# A minibinder against a copper(I)-binding protein from Rhodobacterales

This site on a Rhodobacterales copper(I)-binding protein poses a mixed chemical problem. Its strands expose methionines, histidines and backbone groups, while arginines stand around them, so a binder must cover nonpolar surface without leaving buried polar groups unpaired.

Target sequence: MFKTFAKAIQSLSVALLMGLPMASSAQQLSENASIVVESPWARASLGMSRPGGAYLTVRNEGSDQISLIGLRAEISGMASIHETRTNSDGVSSMAPADDIVIPPGGMFALEPGGYHAMLMQLQSPLVEGETFPLTLLFSDGTELEITVPVLGIGARGPEG

Starting binder, 64 residues: MEESNKEELKELKKFLKELAKKEKGKDKEILVKYTEKSIDKYAKKGKFEEAKFFYSEAVAELLQ

The predicted pose of the binder on its target:
């Protein structure tokens, strides 16, 4: 009696845990399985008084249009997407990005010299070799948390 | 337009110039020249976070 009852309780507990915690990092990163984030990275910061920069690619593998509308990170008091444009003379301008529309089957890249995740009001420095969580906010209410590796201060891409 | 932001940007521009001198080259001097224009443009508008981001991008470029 006790052995059989205890096994049933353990089986229910395991099934419940497997149902919830089986949302692995990849499943948590794609609570909407149709949105995939690729190659996230950030540069090591220059202290905390200057904003950090993070980069990534978003793929919409779903059948509906979706827009990337915002960012959130606990390490940053104010995170948002900005676009840098550099003219033929080498002079740069920067503005907050409008919502980024990603059609079905499409993708959009945040890259140095273009769009970037600007991490203002850093709560701690971005240290090479560490990681931090970044949450992407989408127009359908999806919030996707990813883990961003911090690379060297001179990094140009996800490989360094 | 905090005084501390203006003072920080002054020090960052000085450091940027010093870093570029170690790498000697016309391209490095050109990079610094136009980065300072972008910094000054945004600092005048009170957009200090953008100005500091331009500095950080230039440092990354110089360290290659």
């Amino acid at each position: 009696m006790f052995k059989t009852f205890a096994k049933a309780i353990q089986s229910l507990s395991v099934a419940l845990l497997m149902g919830l915690p089986m949302a692995s990092s990849a499943q948590q990163l794609s609570e909407n399985a149709s949105i995939v984030v690729e190659s996230p990275w950030a540069r090591a910061s220059l202290g905390m008084s200057r904003p950090g920069g993070a980069y990534l690619t978003v793929r919409n593998e779903g059948s509906d249009q979706i827009s990337l509308i915002g960012l959130r990170a606990e390490i940053s008091g104010m995170a948002s997407i900005h676009e840098t444009r550099t003219n033929s003379d080498g002079v740069s301008s920067m503005a907050p990005a409008d919502d980024i529309v990603i059609p079905p089957g499409g993708m959009f890249a945040l890259e140095p010299g273009g769009y970037h995740a600007m991490l203002m009001q850093l709560q701690s420095p971005l240290v090479e070799g560490e990681t931090f969580p970044l949450t992407l906010l989408f127009s359908d209410g999806t919030e996707l948390e990813i883990t961003v590796p911090v690379l060297g201060i001179g990094a140009r891409g996800p490989e360094g | 337009m905090e005084e501390s932001n203006k003072e920080e940007l002054k020090e960052l521009k000085k450091f940027l110039k010093e870093l570029a001198k170690k790498e000697k080259g016309k391209d490095k001097e050109i990079l610094v020249k136009y980065t300072e224009k972008s910094i000054d443009k945004y600092a005048k508008k009170g957009k200090f976070e953008e100005a500091k981001f331009f500095y950080s991008e230039a440092v990354a470029e110089l360290l290659q």

All structures and binding effects described here are predicted by computation; none is measured in a laboratory.

The binder lays helix 3 across the site, helix 2 along the strand containing target S92 and M94, and helix 1 beside the loop containing target S49 and R50. Each variant is compared with the baseline, the best design so far, and its replacements carry forward only if it ranks better.

## The serine–arginine loop and nearby methionines

E8Y/E49Q ranks far worse than the starting design. On helix 1, binder E8 hydrogen-bonds to target S49 and forms a salt bridge with target R50. Tyrosine touches both and hydrogen-bonds to the arginine, but cannot pair with its charge. On helix 3, Q49 keeps the contact with target M120. Each replacement removes an acid, which may matter beside a basic loop.

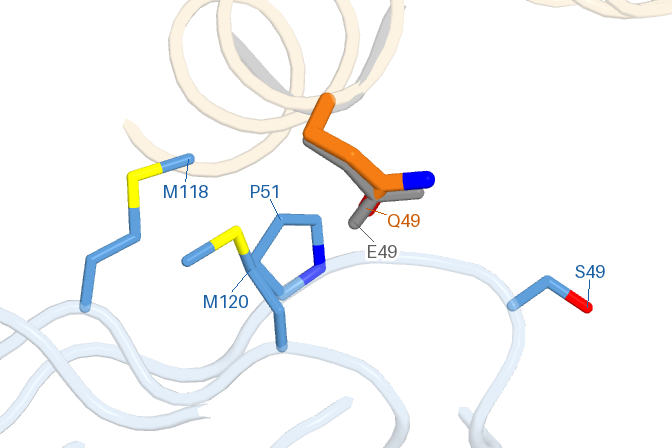
Binder E49Q near target P51 and M120, with the old side chain gray, the new one orange and target residues blue. Only one of the repeated predictions is pictured each time, with dashes for its possible hydrogen bonds; the text counts only contacts that most of the models share.

E8W/K52Y is predicted to be strongly deleterious. Tryptophan rests on target M48, abandoning the polar contacts of binder E8. On helix 3, K52 hydrogen-bonds to the backbone of target S49, whereas tyrosine bonds to that of target L46. Binder L12 and Y55 both leave target R50, suggesting that the bulkier pair disturbs the fit around this loop.

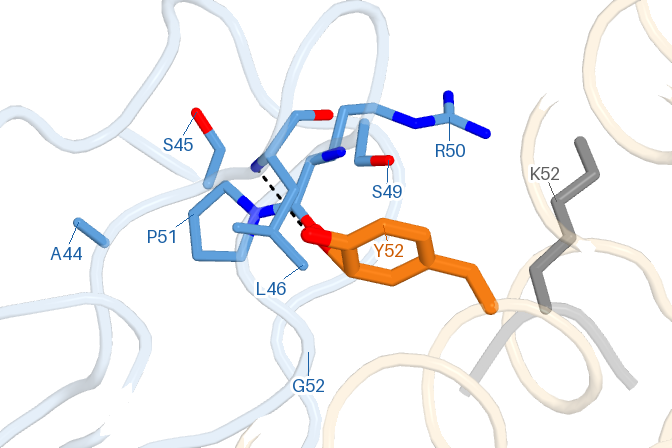
Binder K52Y beside target L46, S49, R50 and P51.

E8L/E50Q also ranks far worse. Leucine only grazes target S49 and offers no salt bridge, while Q50 on helix 3 stays on target M94 and adds M118. Loss of the binder's E8 is common to these variants and a plausible cause, though it never occurs alone.

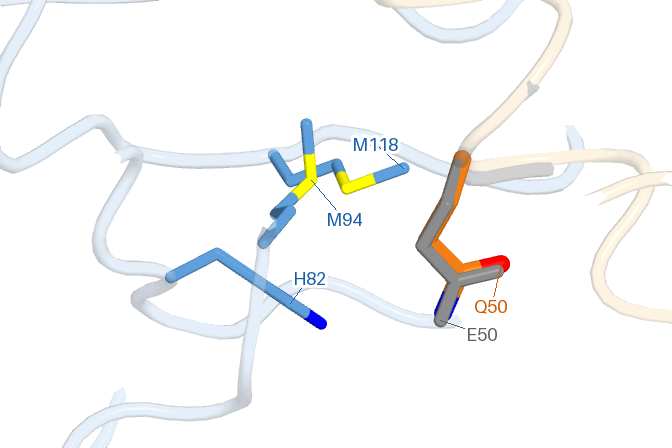
Binder E50Q with target H82, M94 and M118.

## The strand face and its rim

For S38Q/F53Y, the prediction is strongly deleterious. In the baseline, S38 on helix 2 hydrogen-bonds to the backbone of target S92, and F53 on helix 3 nestles among target P51, G53, M94, H116 and M118. The variant cannot be placed reliably. An added hydroxyl may be hard to bury there, or glutamine may be too long for the backbone bond.

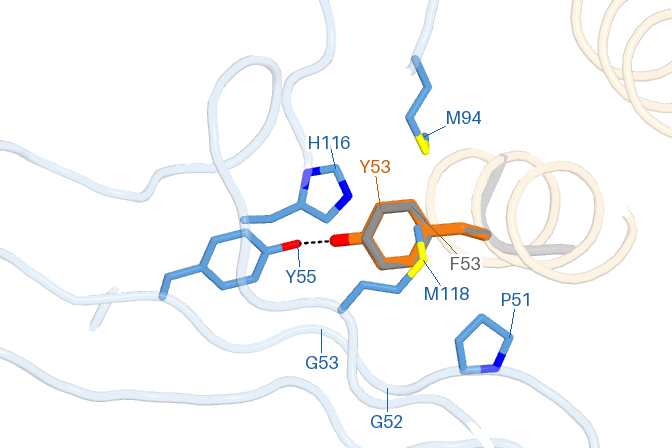
Binder F53Y among target P51, G53, M94, H116 and M118.

F53I/L63A ranks far worse, with no dependable binding arrangement. Binder L63, late in helix 3, only brushes target I153, so suspicion falls on F53I. A short, branched isoleucine probably cannot fill the space that a flat ring occupies over target G53.

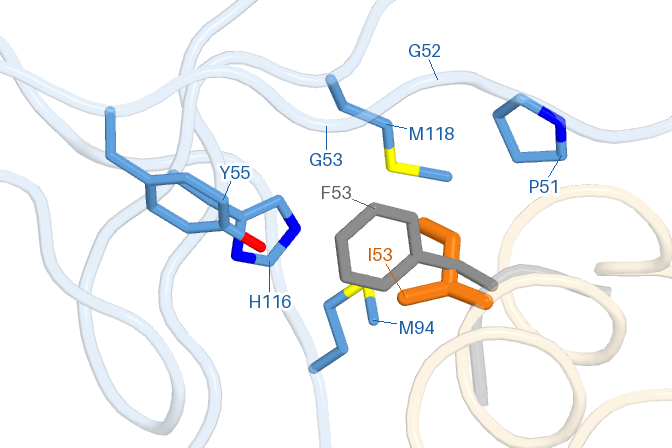
Binder F53I, laid onto the earlier design's pose, near target G53, M94 and H116.

Y42A/E57L is predicted to be highly deleterious. On helix 2, Y42 lies against target S93 and M94 and bonds to the latter's backbone. On helix 3, E57 pairs with target R43 and hydrogen-bonds to target Y55. Neither new side chain can make such polar contacts, and the modelled complex becomes uncertain.

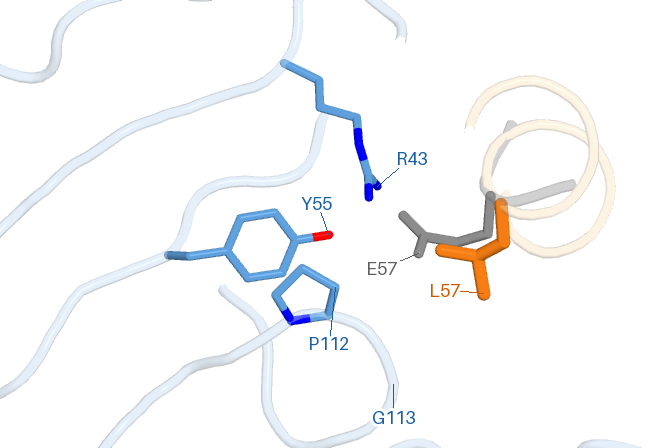
Binder E57L, superimposed on the earlier design's pose, beside target R43 and Y55.

F54Q/S56D, both on helix 3, ranks worse. Binder F54 covers target S92, S93 and M94, while glutamine offers just a hydrogen bond to S92. Aspartate gains a salt bridge with target R50, but binder Y55 and V59 leave target L46. The new polar contacts apparently do not repay the lost packing.

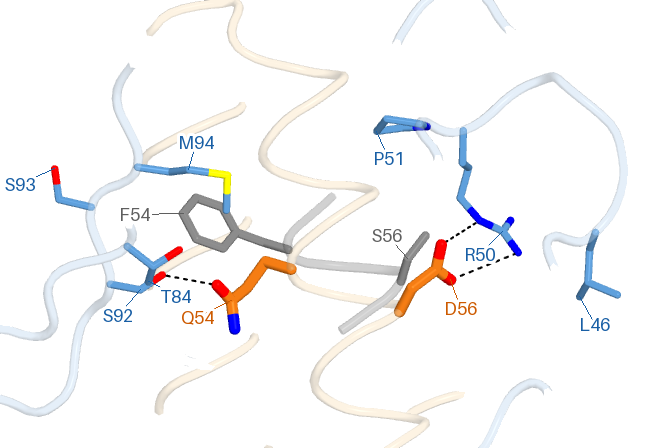
Binder F54Q/S56D with target R50, S92, S93 and M94.

F53A/E61Q ranks far worse and yields no trustworthy pose. Alanine removes the ring from the middle of the interface, and glutamine removes the charge that binder E61 presents to target R156. Either loss could contribute.

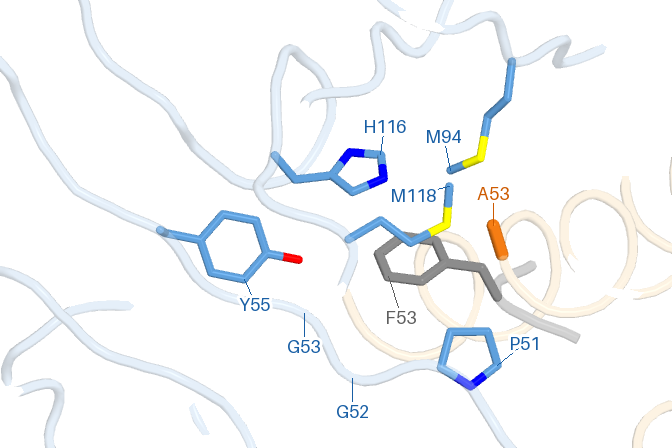
Binder F53A facing target P51, M94, H116 and M118.

## The flanking loops and strand edge

K52F/Q64A is predicted to be deleterious. Phenylalanine lies against target R50 and P51 but cannot reproduce lysine's bond to the backbone of target S49, and binder E8 loses its own bond to that serine. At the binder's C terminus, alanine still touches target R156 but lacks glutamine's hydrogen bond. Packing alone seems a poor substitute at these edges.

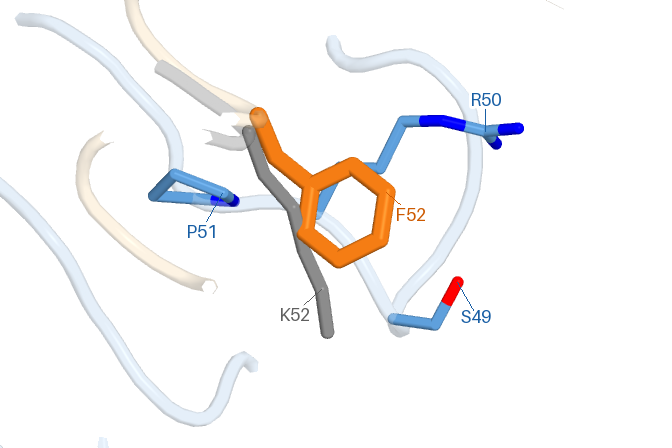
Binder K52F against target S49, R50 and P51.

With E8P/S38I, the design ranks far worse. Proline makes no lasting target contact and may distort helix 1. Isoleucine meets target S92 without the hydroxyl that bonded to its backbone, so polar attachments disappear from both helices.

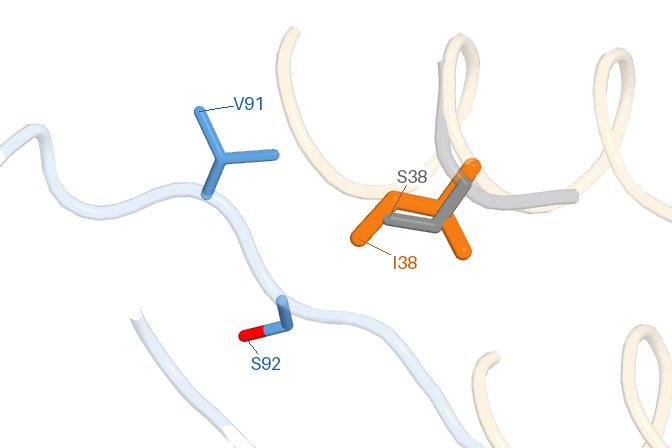
Binder S38I next to target V91 and S92.

K41R/F54Y is predicted to be strongly deleterious, and its placement is unresolved. K41 on helix 2 scarcely reaches target S93, and arginine preserves its charge. The likelier difficulty is fitting a hydroxyl where binder F54 meets target S92 through M94, although the pair cannot be separated.

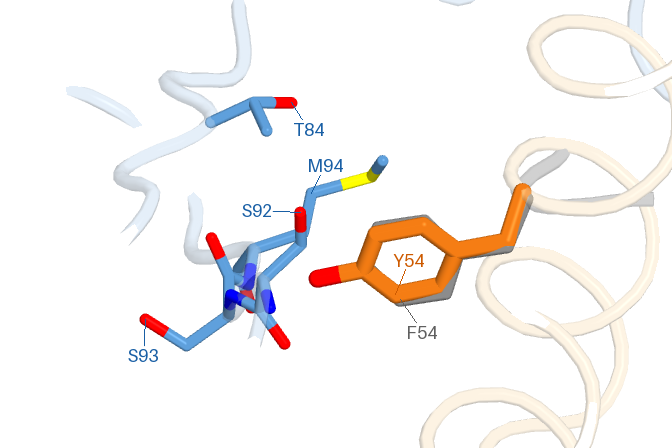
Binder F54Y near target T84, S92, S93 and M94.

## Along helix 3 and its neighbours

E57G/L63A ranks far worse, again without a reliable complex. Glycine removes the carboxylate that engages target R43 and Y55 and may loosen helix 3. Alanine shortens a side chain that only skims target I153, which looks the smaller loss.

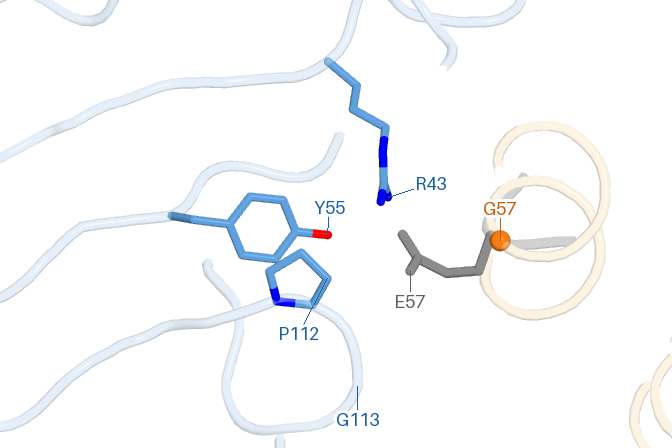
Binder E57G, laid onto the earlier design's pose, with target R43 and Y55.

E49D/Y55F is predicted to be beneficial and becomes the baseline. The shorter aspartate retains its charge and its contact with target M120, and now meets target P51 too. Binder F55 lies on target L46 and R50 as the tyrosine did. Farther along, binder L63 settles onto target I153 while binder V59 leaves target L46. These conservative replacements may seat the helix better, but neither can be credited alone.

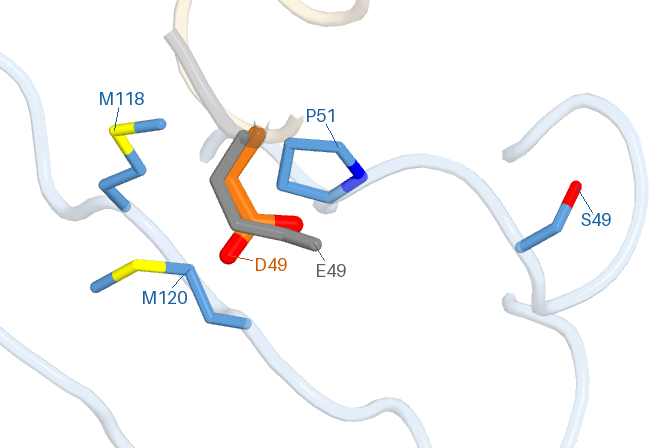
Binder E49D beside target P51, M118 and M120.

S38D/Y42A is predicted to be neutral against this new baseline and is not kept. Aspartate preserves the bond to the backbone of target S92 and adds packing there, while alanine gives up the contacts with target S93 and M94. Either binder Y42 is dispensable or D38 compensates. The former would point to E57L as the problem in Y42A/E57L.

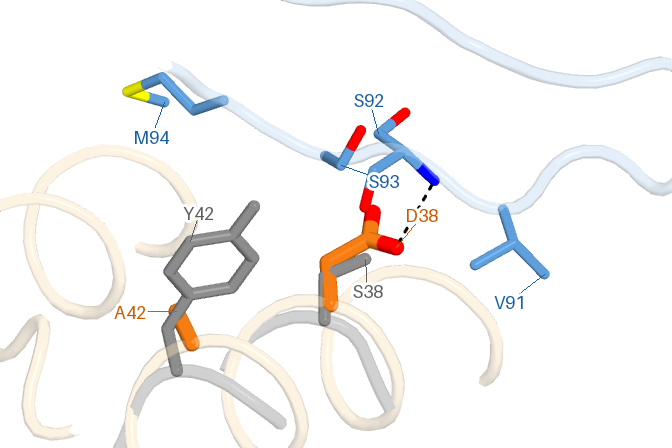
Binder S38D/Y42A along target V91, S92, S93 and M94.

L12I/E57P ranks far worse, and no convincing pose emerges. Isoleucine reshapes the helix 1 side chain that rests on target R50. Proline removes the acid facing target R43 and Y55 and probably disrupts helix 3. Loss of that acid is shared with the leucine and glycine variants.

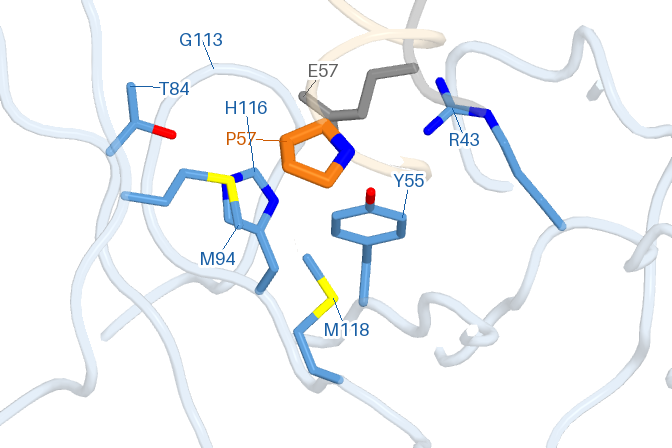
Binder E57P near target R43, Y55 and H116.

The prediction for L12V/E50F is deleterious. Valine hardly reaches target R50, where leucine made firm contact. Phenylalanine extends the glutamate's contact with target M94 to H82 and M118. That added coverage may be outweighed by the lost charge, the shorter helix 1 side chain, or both.

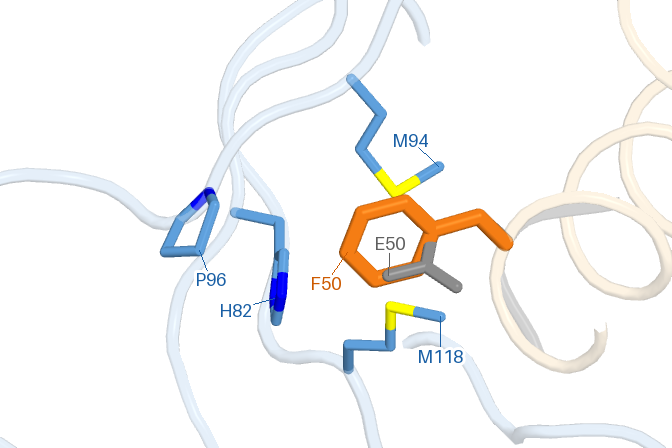
Binder E50F against target H82, M94 and M118.

S56V/Q64N ranks better and is carried forward. Valine rests against target R50, which serine only grazed, plausibly using the arginine's nonpolar stem. Asparagine keeps glutamine's hydrogen bond and packing with target R156 and adds a bond to the backbone of target G154. Binder Y42 and V59 regain packing with target M94 and L46, respectively, while binder F55 leaves target R50. Either replacement could supply the gain.

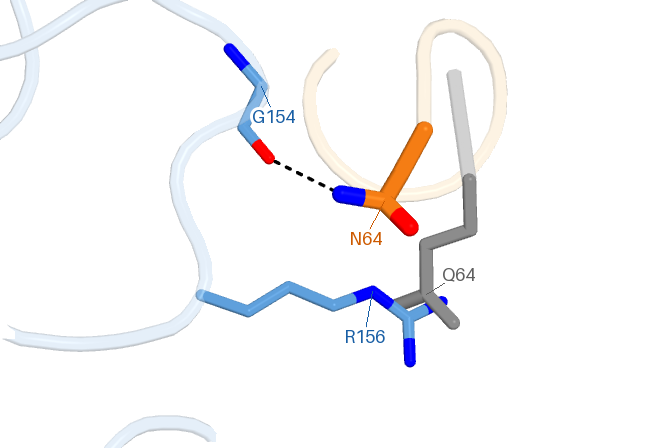
Binder Q64N with target G154 and R156.

## The whole interface

The best design carries E49D/Y55F/S56V/Q64N. It ranks far better than the start, and its interface is predicted with confidence.

Final sequence: MEESNKEELKELKKFLKELAKKEKGKDKEILVKYTEKSIDKYAKKGKFDEAKFFFVEAVAELLN

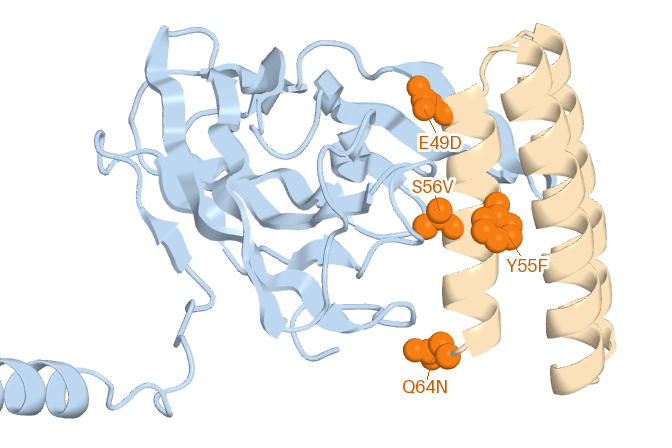
The final complex, with the target pale blue, the binder pale orange and side chains that differ from the start as orange spheres.

Because every replacement comes paired with another, preferences at single positions are inferences. At the centre, the predictions favor binder F53 over target G53 and the surrounding methionines, with binder F54 against target S92 through M94. Beside them, they favor nonpolar binder residues: F55 and V59 on target L46, and V56 on target R50.

Around the rim, they favor acids facing arginines: binder E8 for target R50, binder E61 for target R156, and binder E57, although its earlier salt bridge with target R43 is not evident in the final model. Target backbone groups appear to suit hydrogen-bonding side chains, namely serine or aspartate at binder position 38, lysine at 52 and asparagine at 64. The binder's short D49 fits beside target P51 and M120.

The predictions argue against shrinking or hydroxylating the central phenylalanines, removing the rim acids, putting proline or glycine into the contacting helices, and trading a polar anchor for bulk.